# Editing a nanobody against a Komagataeibacter cytochrome c domain-containing protein

Target sequence: MKKRLLAALFSLSLPAAPALAADGAALFQTNCSACHQADGQGVPGQFPPLAGRVSKIAATPEGRQYVIAVALNGLMGPITAAGNTYASFMPPFKTLPDDQIAAILNHVAGLPSGPDATVFTAEDVAAGRKESLTPPAVIEKRKALDAQHPLP

Starting nanobody (VHH): DVQLVESGGGSVQAGGSLRLSCAASGKLYSDDAYGWFRQAPGKEREGVAAGDAKGGTRYYADSVKGRFTVSLDNAENTVYLQMNSLKPEDTALYYCAAILRPRSAGKPNPRPLYWGQGTQVTVSS

A model of the two together, with the target as the first chain:
């Protein structure tokens, strides 16, 4: 008489690999910290500080749009920030994916030692790409924003 | 360490051309940035032209767009600024700069920015 062997398939519930969120701290270290330093304090006279400044700029929708435009398109000075004048240029980072740029900017908004912010989204970055700006055009955007409220 | 040495400055009449060179003693990598800056007497230093060593991206100040061209010779590790249709307002000390991206993850770069000594450009009317 034929015995049917019931092979009990032990369902090993492998956890679904979570979709990895972009690591803003690691991306900042790789792409940004050479100039702005790991703590975002910059180098006076050479690279503007980000720590404590970008969170204030990003408090408004227009400020967030400006910060995104800087990250995507770069910036060619001169600018005044935290009482110092900066004549260097910042190169564009628009070859990075939208979620990576958003993660970087949320990390920057938490500098020097706070948690990453959640004020930037990949959708915000995607919208920012539709303004194909040059670094001089980003300066004009900065001037318009600064005229309403002086940037820190 | 990178050392930058500018050359090719001089005096020229308005409408003339000059080509500035910036020889780098250290290796520039494909994602490092380079730029040309200028400072006229009594003015702040301003950015003129910039790009990356990949060769894909070039930026110009509005005052020079269409007249100036920046380029890189990777084999000679040299950055150029071709200046055409020169105007008296282009008279300035011209600086080359290099901005180095990180080489090692997790370590800050203590010297991410290098400047040359400058080369004088004088445009007479």
């Amino acid at each position: 008489m034929k015995k049917r062997l019931l092979a009990a398939l032990f369902s090993l519930s492998l956890p679904a690999a979570p979709a990895l969120a972009a690591d803003g701290a690691a991306l900042f270290q790789t792409n940004c910290s050479a100039c702005h330093q790991a703590d975002g304090q910059g180098v006076p006279g050479q690279f503007p500080p980000l720590a404590g400044r970008v969170s204030k700029i990003a408090a408004t929708p227009e400020g967030r749009q400006y910060v995104i435009a800087v990250a995507l398109n770069g910036l060619m000075g001169p600018i005044t920030a935290a009482g110092n004048t900066y004549a260097s240029f910042m190169p564009p980072f628009k070859t990075l994916p939208d979620d990576q740029i958003a993660a970087i900017l949320n990390h920057v908004a938490g500098l020097p030692s706070g948690p990453d912010a959640t004020v930037f989204t990949a959708e915000d970055v995607a919208a920012g790409r539709k303004e194909s700006l040059t670094p001089p055009a980003v300066i004009e955007k900065r001037k318009a924003l600064d005229a309403q409220h002086p940037l820190p | 360490d990178v050392q930058l040495v500018e050359s090719g400055g001089g005096s020229v009449q308005a409408g003339g051309s000059l080509r500035l060179s910036c020889a780098a003693s250290g290796k520039l990598y494909s994602d490092d940035a380079y730029g040309w800056f200028r400072q006229a007497p009594g003015k702040e230093r301003e950015g003129v032209a910039a790009g990356d060593a990949k060769g894909g991206t070039r930026y110009y100040a509005d005052s020079v767009k269409g007249r100036f061209t920046v380029s890189l010779d990777n084999a000679e590790n040299t950055v150029y600024l071709q200046m055409n249709s020169l105007k008296p307002e282009d008279t300035a000390l011209y600086y080359c700069a290099a901005i180095l991206r990180p080489r090692s993850a997790g370590k800050p770069n203590p010297r991410p920015l290098y400047w040359g000594q400058g080369t004088q450009v004088t445009v007479s009317s």

The target was a cytochrome c domain-containing protein from Komagataeibacter, possibly a single domain of it. The site lay mostly in loops, comprising target Gln37, Gln46, Phe47, Met76 to Pro78, Ala87 to Pro92, Lys94, Thr95 and Thr134. Helices contributed target Ala34, Cys35, Pro135 and Pro136.

All structures were predicted, and the binding outcomes were computed from them rather than measured. Each variant was built on and compared with the template, meaning the best design at that point. Numbering is sequential along each chain and follows no antibody scheme.

## p.Ala33Phe

Binder Ala33, in CDR1, became phenylalanine. The starting design could not be placed reliably on the target, so the alanine had no assignable contacts.

Predicted affinity rose sharply, and the variant became the template. Phe33 lay against target Phe89, Pro91 and Pro92. Aromatic rings pair well with both proline and other aromatics, so the larger side chain probably supplied an anchor that a methyl group could not.

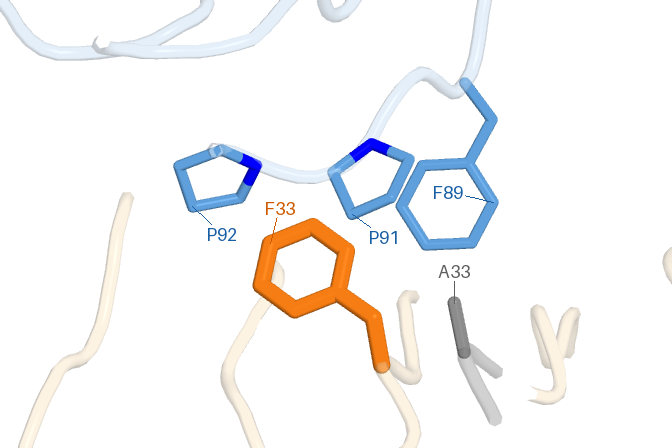
The p.Ala33Phe edit, with the old side chain in gray, the new one in orange, and target Phe89, Pro91 and Pro92 in blue. Here and below, any dashes link polar atoms that lie close in one sampled model; some don't hold up in repeat predictions, and the text doesn't count them.

## p.Gly35Lys/p.Asn109Ile

Before these edits, binder Gly35 in CDR1 grazed target Phe89, and binder Asn109 in CDR3 grazed target Ala34.

The pair was expected to reduce affinity greatly and was discarded. No dependable complex emerged. A long, charged lysine may have crowded target Phe89, although the effects of the two edits could not be separated.

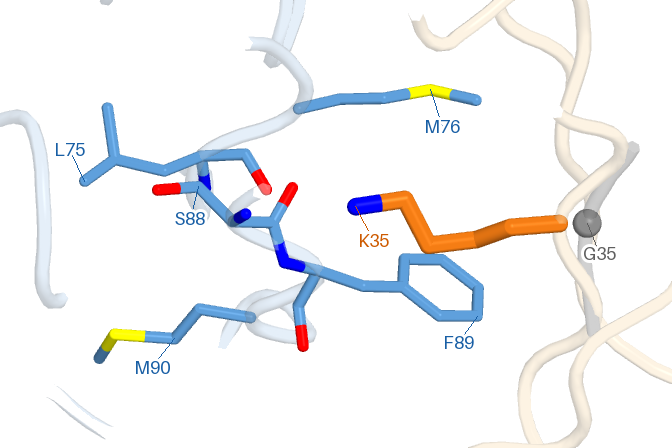
The p.Gly35Lys edit laid onto the template's pose, near target Met76, Ser88, Phe89 and Met90.

## p.Asp52Phe

Phenylalanine replaced binder Asp52, a CDR2 residue with no consistent partner on the target.

A large rise in predicted affinity made this the new template. Phe52 rested on target Pro91 and Pro92. Elsewhere, the backbone of binder Tyr60 gained a hydrogen bond to target Thr134, while binder Ala61 and Leu113 reached target Pro136 and Phe89, respectively. Binder Arg101 lost its hydrogen bond to the backbone of target Pro92. Trading a carboxylate for a ring beside nonpolar prolines plausibly extended the hydrophobic patch enough to outweigh that loss.

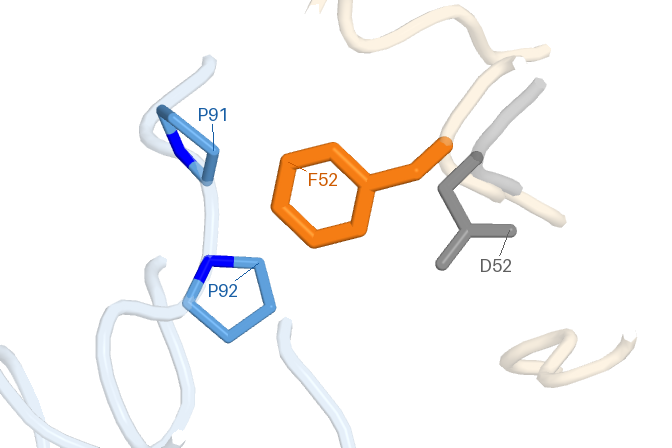
The p.Asp52Phe edit beside target Pro91 and Pro92.

## p.Phe33Leu/p.Ile99Leu

Leucine went into two binder positions. Phe33 had covered target Phe89, Pro91 and Pro92, and Ile99 in CDR3 had leaned on target Phe47, Phe89 and Pro91.

Predicted affinity fell steeply, so the template stayed. Leu33 no longer reached target Pro92, and Leu99 lost target Phe47. Binder Ala50 gained target Phe89, while binder Tyr59 left target Thr134. Removal of the ring at position 33 was a plausible cause, but this variant did not isolate it.

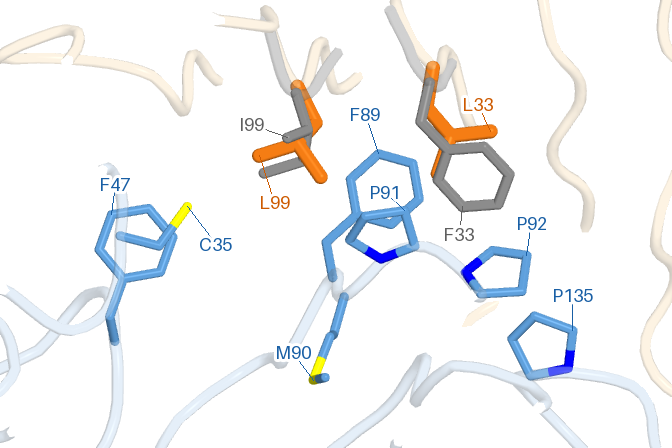
The p.Phe33Leu/p.Ile99Leu edits among target Phe47, Phe89, Pro91 and Pro92.

## p.Ala97Ile/p.Arg101His/p.Pro102Thr/p.Pro112Leu

All four edits lay in CDR3. Binder Ala97 had sat against target Phe89, and binder Pro112 against target Cys35 and Phe47. Binder Arg101 had only brushed target Thr30, Asn31 and Phe93, as binder Pro102 had brushed target Ala34.

The variant was dropped after a large fall in predicted affinity. The nanobody shifted, and none of the new residues held a lasting contact. Binder Tyr59 and Tyr60 both lost target Thr134, although binder Ala50 met target Phe89. Added bulk at position 97 or the loss of loop-stiffening prolines could have displaced CDR3.

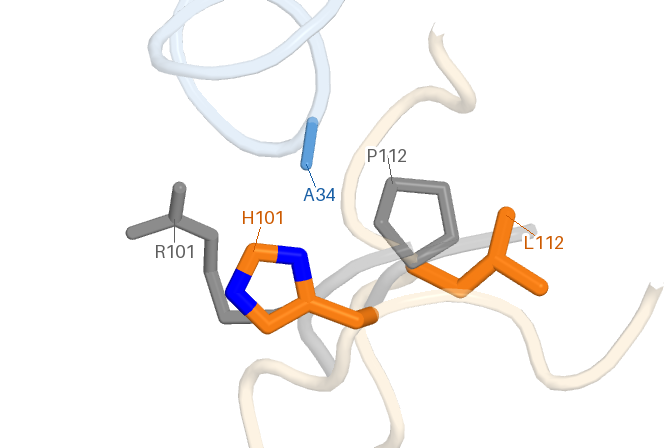
The p.Pro112Leu and p.Arg101His edits near target Ala34, with the old binder laid onto the new pose.

## p.Phe33Leu/p.Gly35Asp/p.Tyr59Val/p.Ile99Val

These edits spanned all three CDRs. Binder Phe33 and Ile99 had shared target Phe89 and Pro91, with binder Gly35 just touching that phenylalanine. Binder Tyr59 in CDR2 had bridged target Pro92, Thr134 and Pro135.

Predicted affinity dropped heavily, and the edits were rejected. The variant had no reliable placement. Shrinking three interface side chains while adding a charge beside an aromatic ring probably undermined the hydrophobic contact, though no single edit could be blamed.

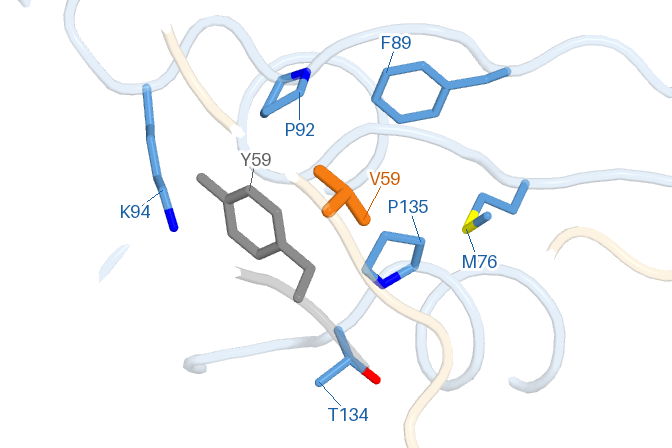
The p.Tyr59Val edit with target Pro92, Lys94, Thr134 and Pro135.

## p.Tyr59Ala

Binder Tyr59, which lay across target Pro92, Thr134 and Pro135, was changed on its own to alanine.

This edit was expected to reduce affinity and was not kept. Ala59 retained only target Pro135. Binder Phe33, Pro112 and Leu113 lost target Pro92, Phe47 and Phe89, respectively. Binder Ala50 and Phe52 picked up target Phe89, and Phe52 also met target Met90. The methyl group was apparently too short to span the two target segments, and the rearranged contacts did not compensate.

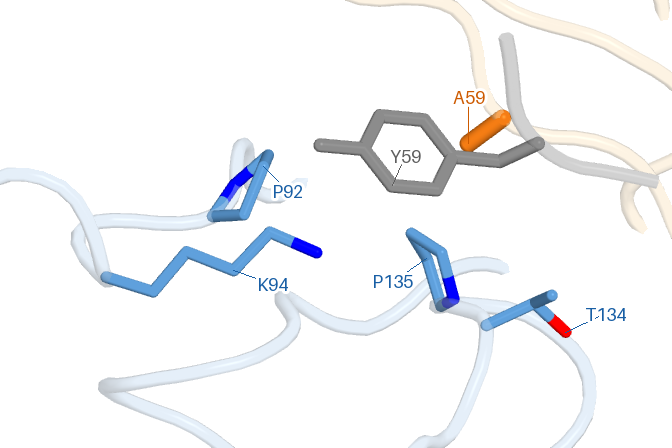
The p.Tyr59Ala edit facing target Pro92, Lys94, Thr134 and Pro135.

## p.Ala97Pro

At the base of CDR3, proline replaced binder Ala97, which had nestled against target Phe89.

Predicted affinity fell far below that of the template, which was retained. No trustworthy arrangement remained from which to read contacts. Proline restricts the backbone and lacks an amide hydrogen, so it may have distorted the strand leading into CDR3.

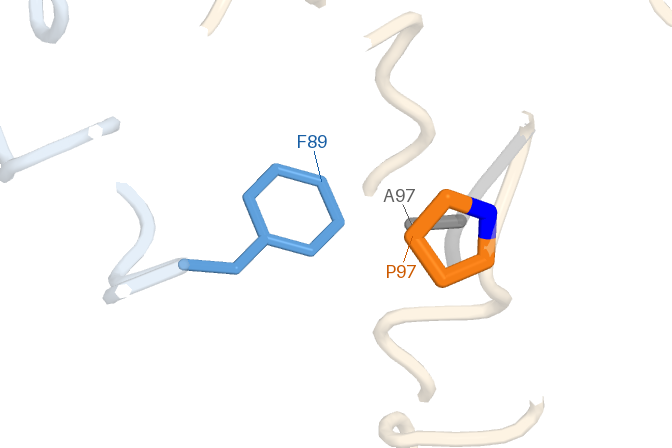
The p.Ala97Pro edit laid onto the template's pose beside target Phe89.

## p.Phe33Met

Methionine took the place of binder Phe33, whose ring contacted target Phe89, Pro91 and Pro92.

The change was expected to reduce affinity substantially, and phenylalanine stayed. Met33 kept target Phe89 and Pro91 but missed Pro92, just as leucine had. Hydrophobicity alone therefore seemed insufficient here, and a broad, rigid ring probably covered the adjacent prolines better.

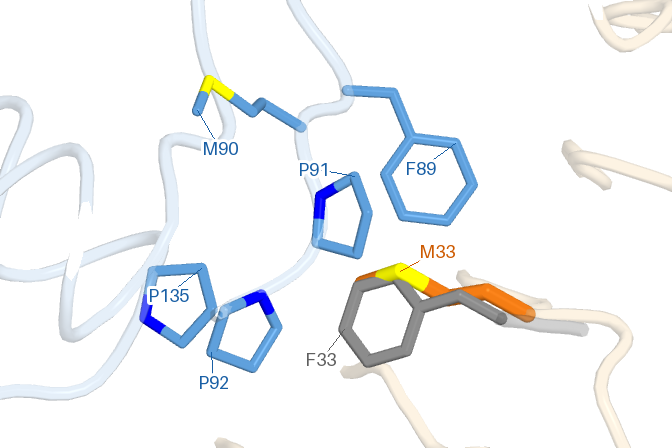
The p.Phe33Met edit near target Phe89, Met90, Pro91 and Pro92.

## p.Tyr59Asn

Binder Tyr59, the partner of target Pro92, Thr134 and Pro135, became asparagine.

A large loss of predicted affinity ruled the variant out. Asn59 contacted only target Pro135. The backbone hydrogen bond from binder Tyr60 to target Thr134 disappeared, as did the contact between binder Ala61 and target Pro136. Together with the alanine result, this suggested that the reach of the tyrosine ring mattered and that a small polar group was no substitute.

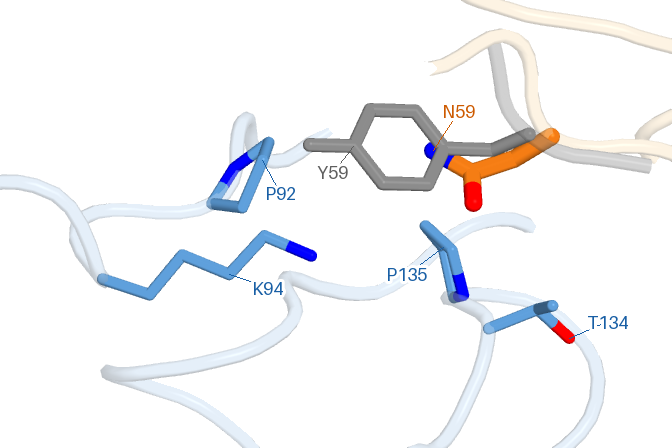
The p.Tyr59Asn edit alongside target Pro92, Lys94, Thr134 and Pro135.

## p.Phe52Arg/p.Ala98Pro/p.Ile99Phe/p.Leu113Ile

In the template, binder Phe52 covered target Pro91 and Pro92, and binder Ala98 skimmed target Phe89. Binder Ile99 and Leu113 both met target Phe47 and Phe89, with Ile99 also reaching target Pro91.

Predicted affinity fell sharply, and none of the edits was kept. The nanobody moved, leaving Arg52 and Pro98 without stable partners. Phe99 lay on target Ser88 and Phe89, and the Ile113 backbone hydrogen-bonded to target Gln46. Target Phe89 exchanged binder Phe37 and Ala97 for binder Ala50 and Tyr59. Losing the ring at position 52 while reshaping CDR3 likely upset the fit, with each edit's share unknown.

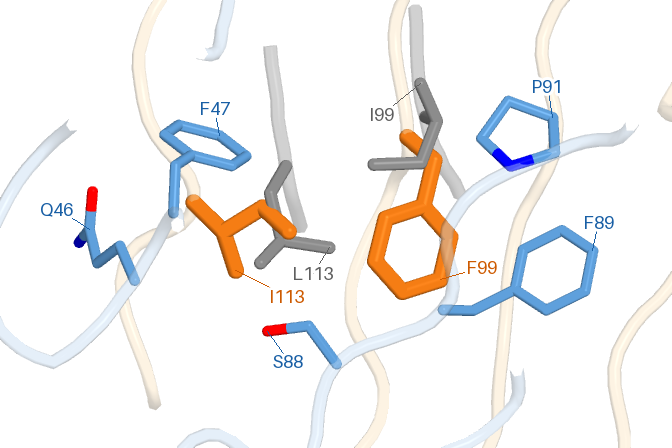
The p.Ile99Phe and p.Leu113Ile edits with target Gln46, Phe47, Ser88, Phe89 and Pro91.

## p.Thr57Arg/p.Ile99Leu

Binder Thr57 in CDR2 had made no persistent contact, whereas binder Ile99 had fitted among target Phe47, Phe89 and Pro91.

The pair was expected to enhance affinity, and both edits entered the template. Leu99 kept the isoleucine's partners, and Arg57 lightly touched target Thr95. These contacts did little to explain the gain. Leucine was evidently acceptable at position 99 in this setting, which pointed toward p.Phe33Leu as the likelier problem in the earlier double-leucine variant.

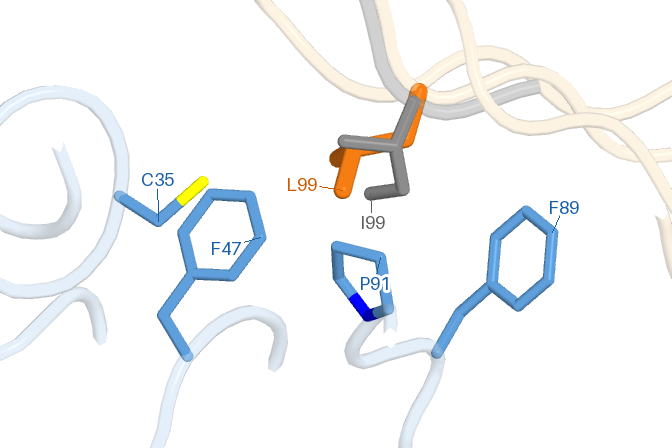
The p.Ile99Leu edit among target Cys35, Phe47, Phe89 and Pro91.

## p.Tyr34Asp/p.Leu113Met

Binder Tyr34 in CDR1 had made glancing contact with target Phe89, and binder Leu113 had rested on target Phe47.

Predicted affinity dropped steeply, leaving the template unchanged. The complex could not be modelled with confidence. An aspartate near the hydrophobic patch may have been costly to strip of water, though the more flexible methionine could also have contributed.

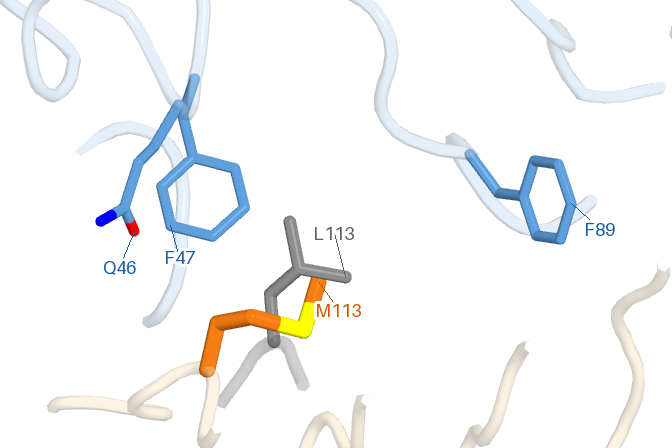
The p.Leu113Met edit near target Gln46, Phe47 and Phe89.

## p.Gly35Tyr/p.Leu99Phe/p.Arg101Gly/p.Asn109Ala

Of these binder residues, Leu99 had been seated against target Phe47, Phe89 and Pro91. The others made marginal contacts: Gly35 with target Phe89, Arg101 with target Thr30, Asn31 and Phe93, and Asn109 with target Ala34.

The combination was expected to reduce affinity greatly and was set aside. The nanobody adopted a different orientation, in which Tyr35 lay against target Phe89 and hydrogen-bonded to its backbone. Phe99 met target Pro91 and Phe93, Ala109 grazed target Gln29 and Thr30, and Gly101 had no regular partner. The new rings may have been too bulky for the original arrangement.

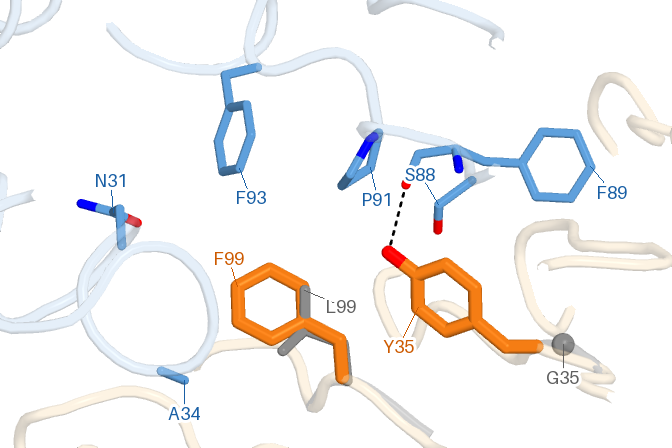
The p.Leu99Phe and p.Gly35Tyr edits near target Phe89, Pro91 and Phe93, with the old binder laid onto the new pose.

## p.Tyr34Met

Methionine replaced binder Tyr34, which only brushed target Phe89.

Predicted affinity was essentially unchanged, and the template kept its tyrosine. Met34 made the same faint contact, suggesting that this position did not require an aromatic ring.

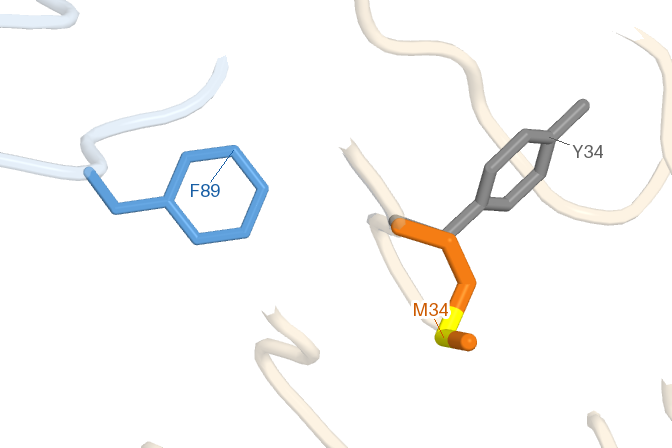
The p.Tyr34Met edit beside target Phe89.

## p.Leu28Ile/p.Tyr34Met/p.Pro110Lys/p.Pro112Lys

Binder Leu28 in CDR1 and Pro110 in CDR3 had lacked consistent target contacts. Binder Tyr34 had skimmed target Phe89, and binder Pro112 had sat against target Cys35 and Phe47.

Predicted affinity rose, and all four edits were carried forward. Lys110 formed a hydrogen bond to target Gln37, while Lys112 only grazed target Gln46 and Phe47. Between them, binder Arg111 settled against target Ala34 and made a backbone-to-backbone hydrogen bond with it. Binder Ala50 gained target Phe89, and contacts at binder positions 28 and 34 were unchanged. Replacing the prolines may have freed CDR3 to reach the polar edge of the site, although neither replacement was tested alone.

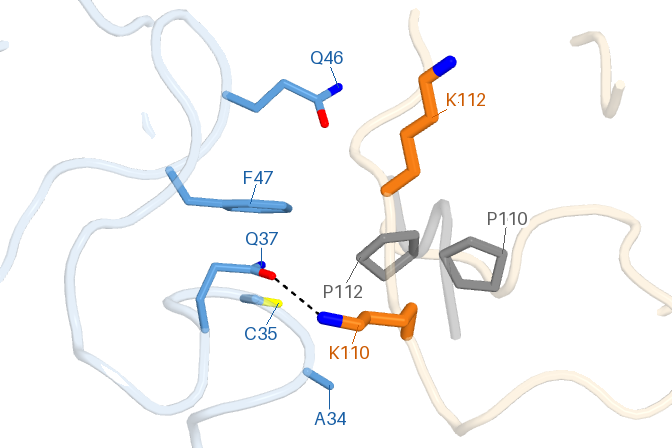
The p.Pro112Lys and p.Pro110Lys edits with target Ala34, Cys35, Gln37, Gln46 and Phe47.

## p.Lys112Arg

Binder Lys112, in light contact with target Gln46 and Phe47, became arginine.

Predicted affinity held about level, so the lysine stayed. Arg112 brushed the same residues, and binder Arg57 came into firmer contact with target Thr95. The two long, positive side chains appeared interchangeable at this peripheral position.

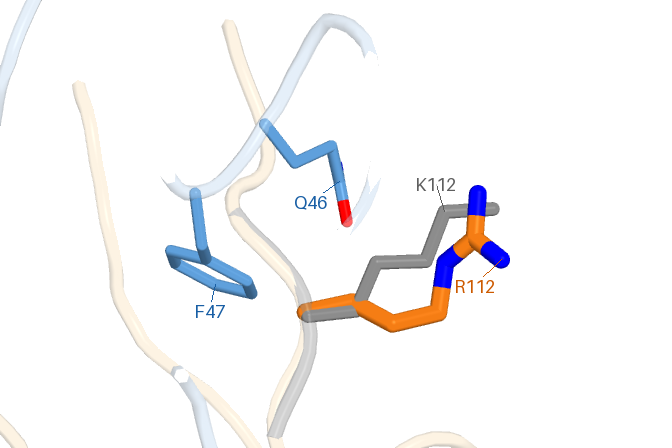
The p.Lys112Arg edit next to target Gln46 and Phe47.

## Final design

The best design overall carried p.Leu28Ile/p.Ala33Phe/p.Tyr34Met/p.Asp52Phe/p.Thr57Arg/p.Ile99Leu/p.Pro110Lys/p.Pro112Lys. Its predicted affinity was far above that of the start, and its interface was modelled with confidence.

Final sequence: DVQLVESGGGSVQAGGSLRLSCAASGKIYSDDFMGWFRQAPGKEREGVAAGFAKGGRRYYADSVKGRFTVSLDNAENTVYLQMNSLKPEDTALYYCAALLRPRSAGKPNKRKLYWGQGTQVTVSS

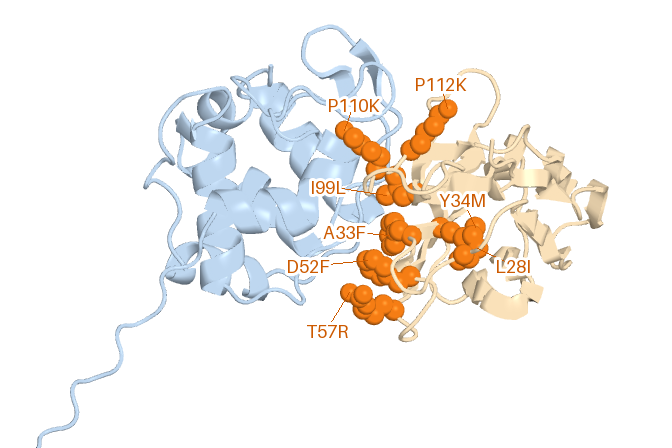
The whole final complex, with the target in pale blue, the binder in pale orange and side chains that differ from the start as orange spheres.

## What this target wants from a binder

The predictions favored aromatic cover for target Phe89, Pro91 and Pro92. Binder Phe33 and Phe52 each brought a large predicted gain as single edits, and binder Tyr59 linked that patch to target Pro135. An aliphatic leucine or isoleucine at binder position 99, together with Leu113, fitted against target Phe47 and Phe89. Small binder residues, Gly35, Ala50 and Ala97, appeared to leave room for target Phe89.

The framework also took part, with binder Phe37 on target Met76 and Phe89, and binder Glu44, Ala61 and Trp115 on target Pro78, Pro136 and Ala87, respectively. Around this core, binder Lys110 hydrogen-bonded to target Gln37, and the backbones of binder Tyr60, Arg111 and Leu113 bonded to target Thr134, Ala34 and Gln46, in that order. Binder position 34 accepted tyrosine or methionine, and position 112 accepted lysine or arginine.

The predictions most clearly disfavored giving up the rings at binder positions 33 and 59, or placing proline at 97. Charge or bulk at 35, aspartate at 34, arginine at 52 and phenylalanine at 99 also accompanied large predicted losses, but only alongside other edits, so those cautions were less certain.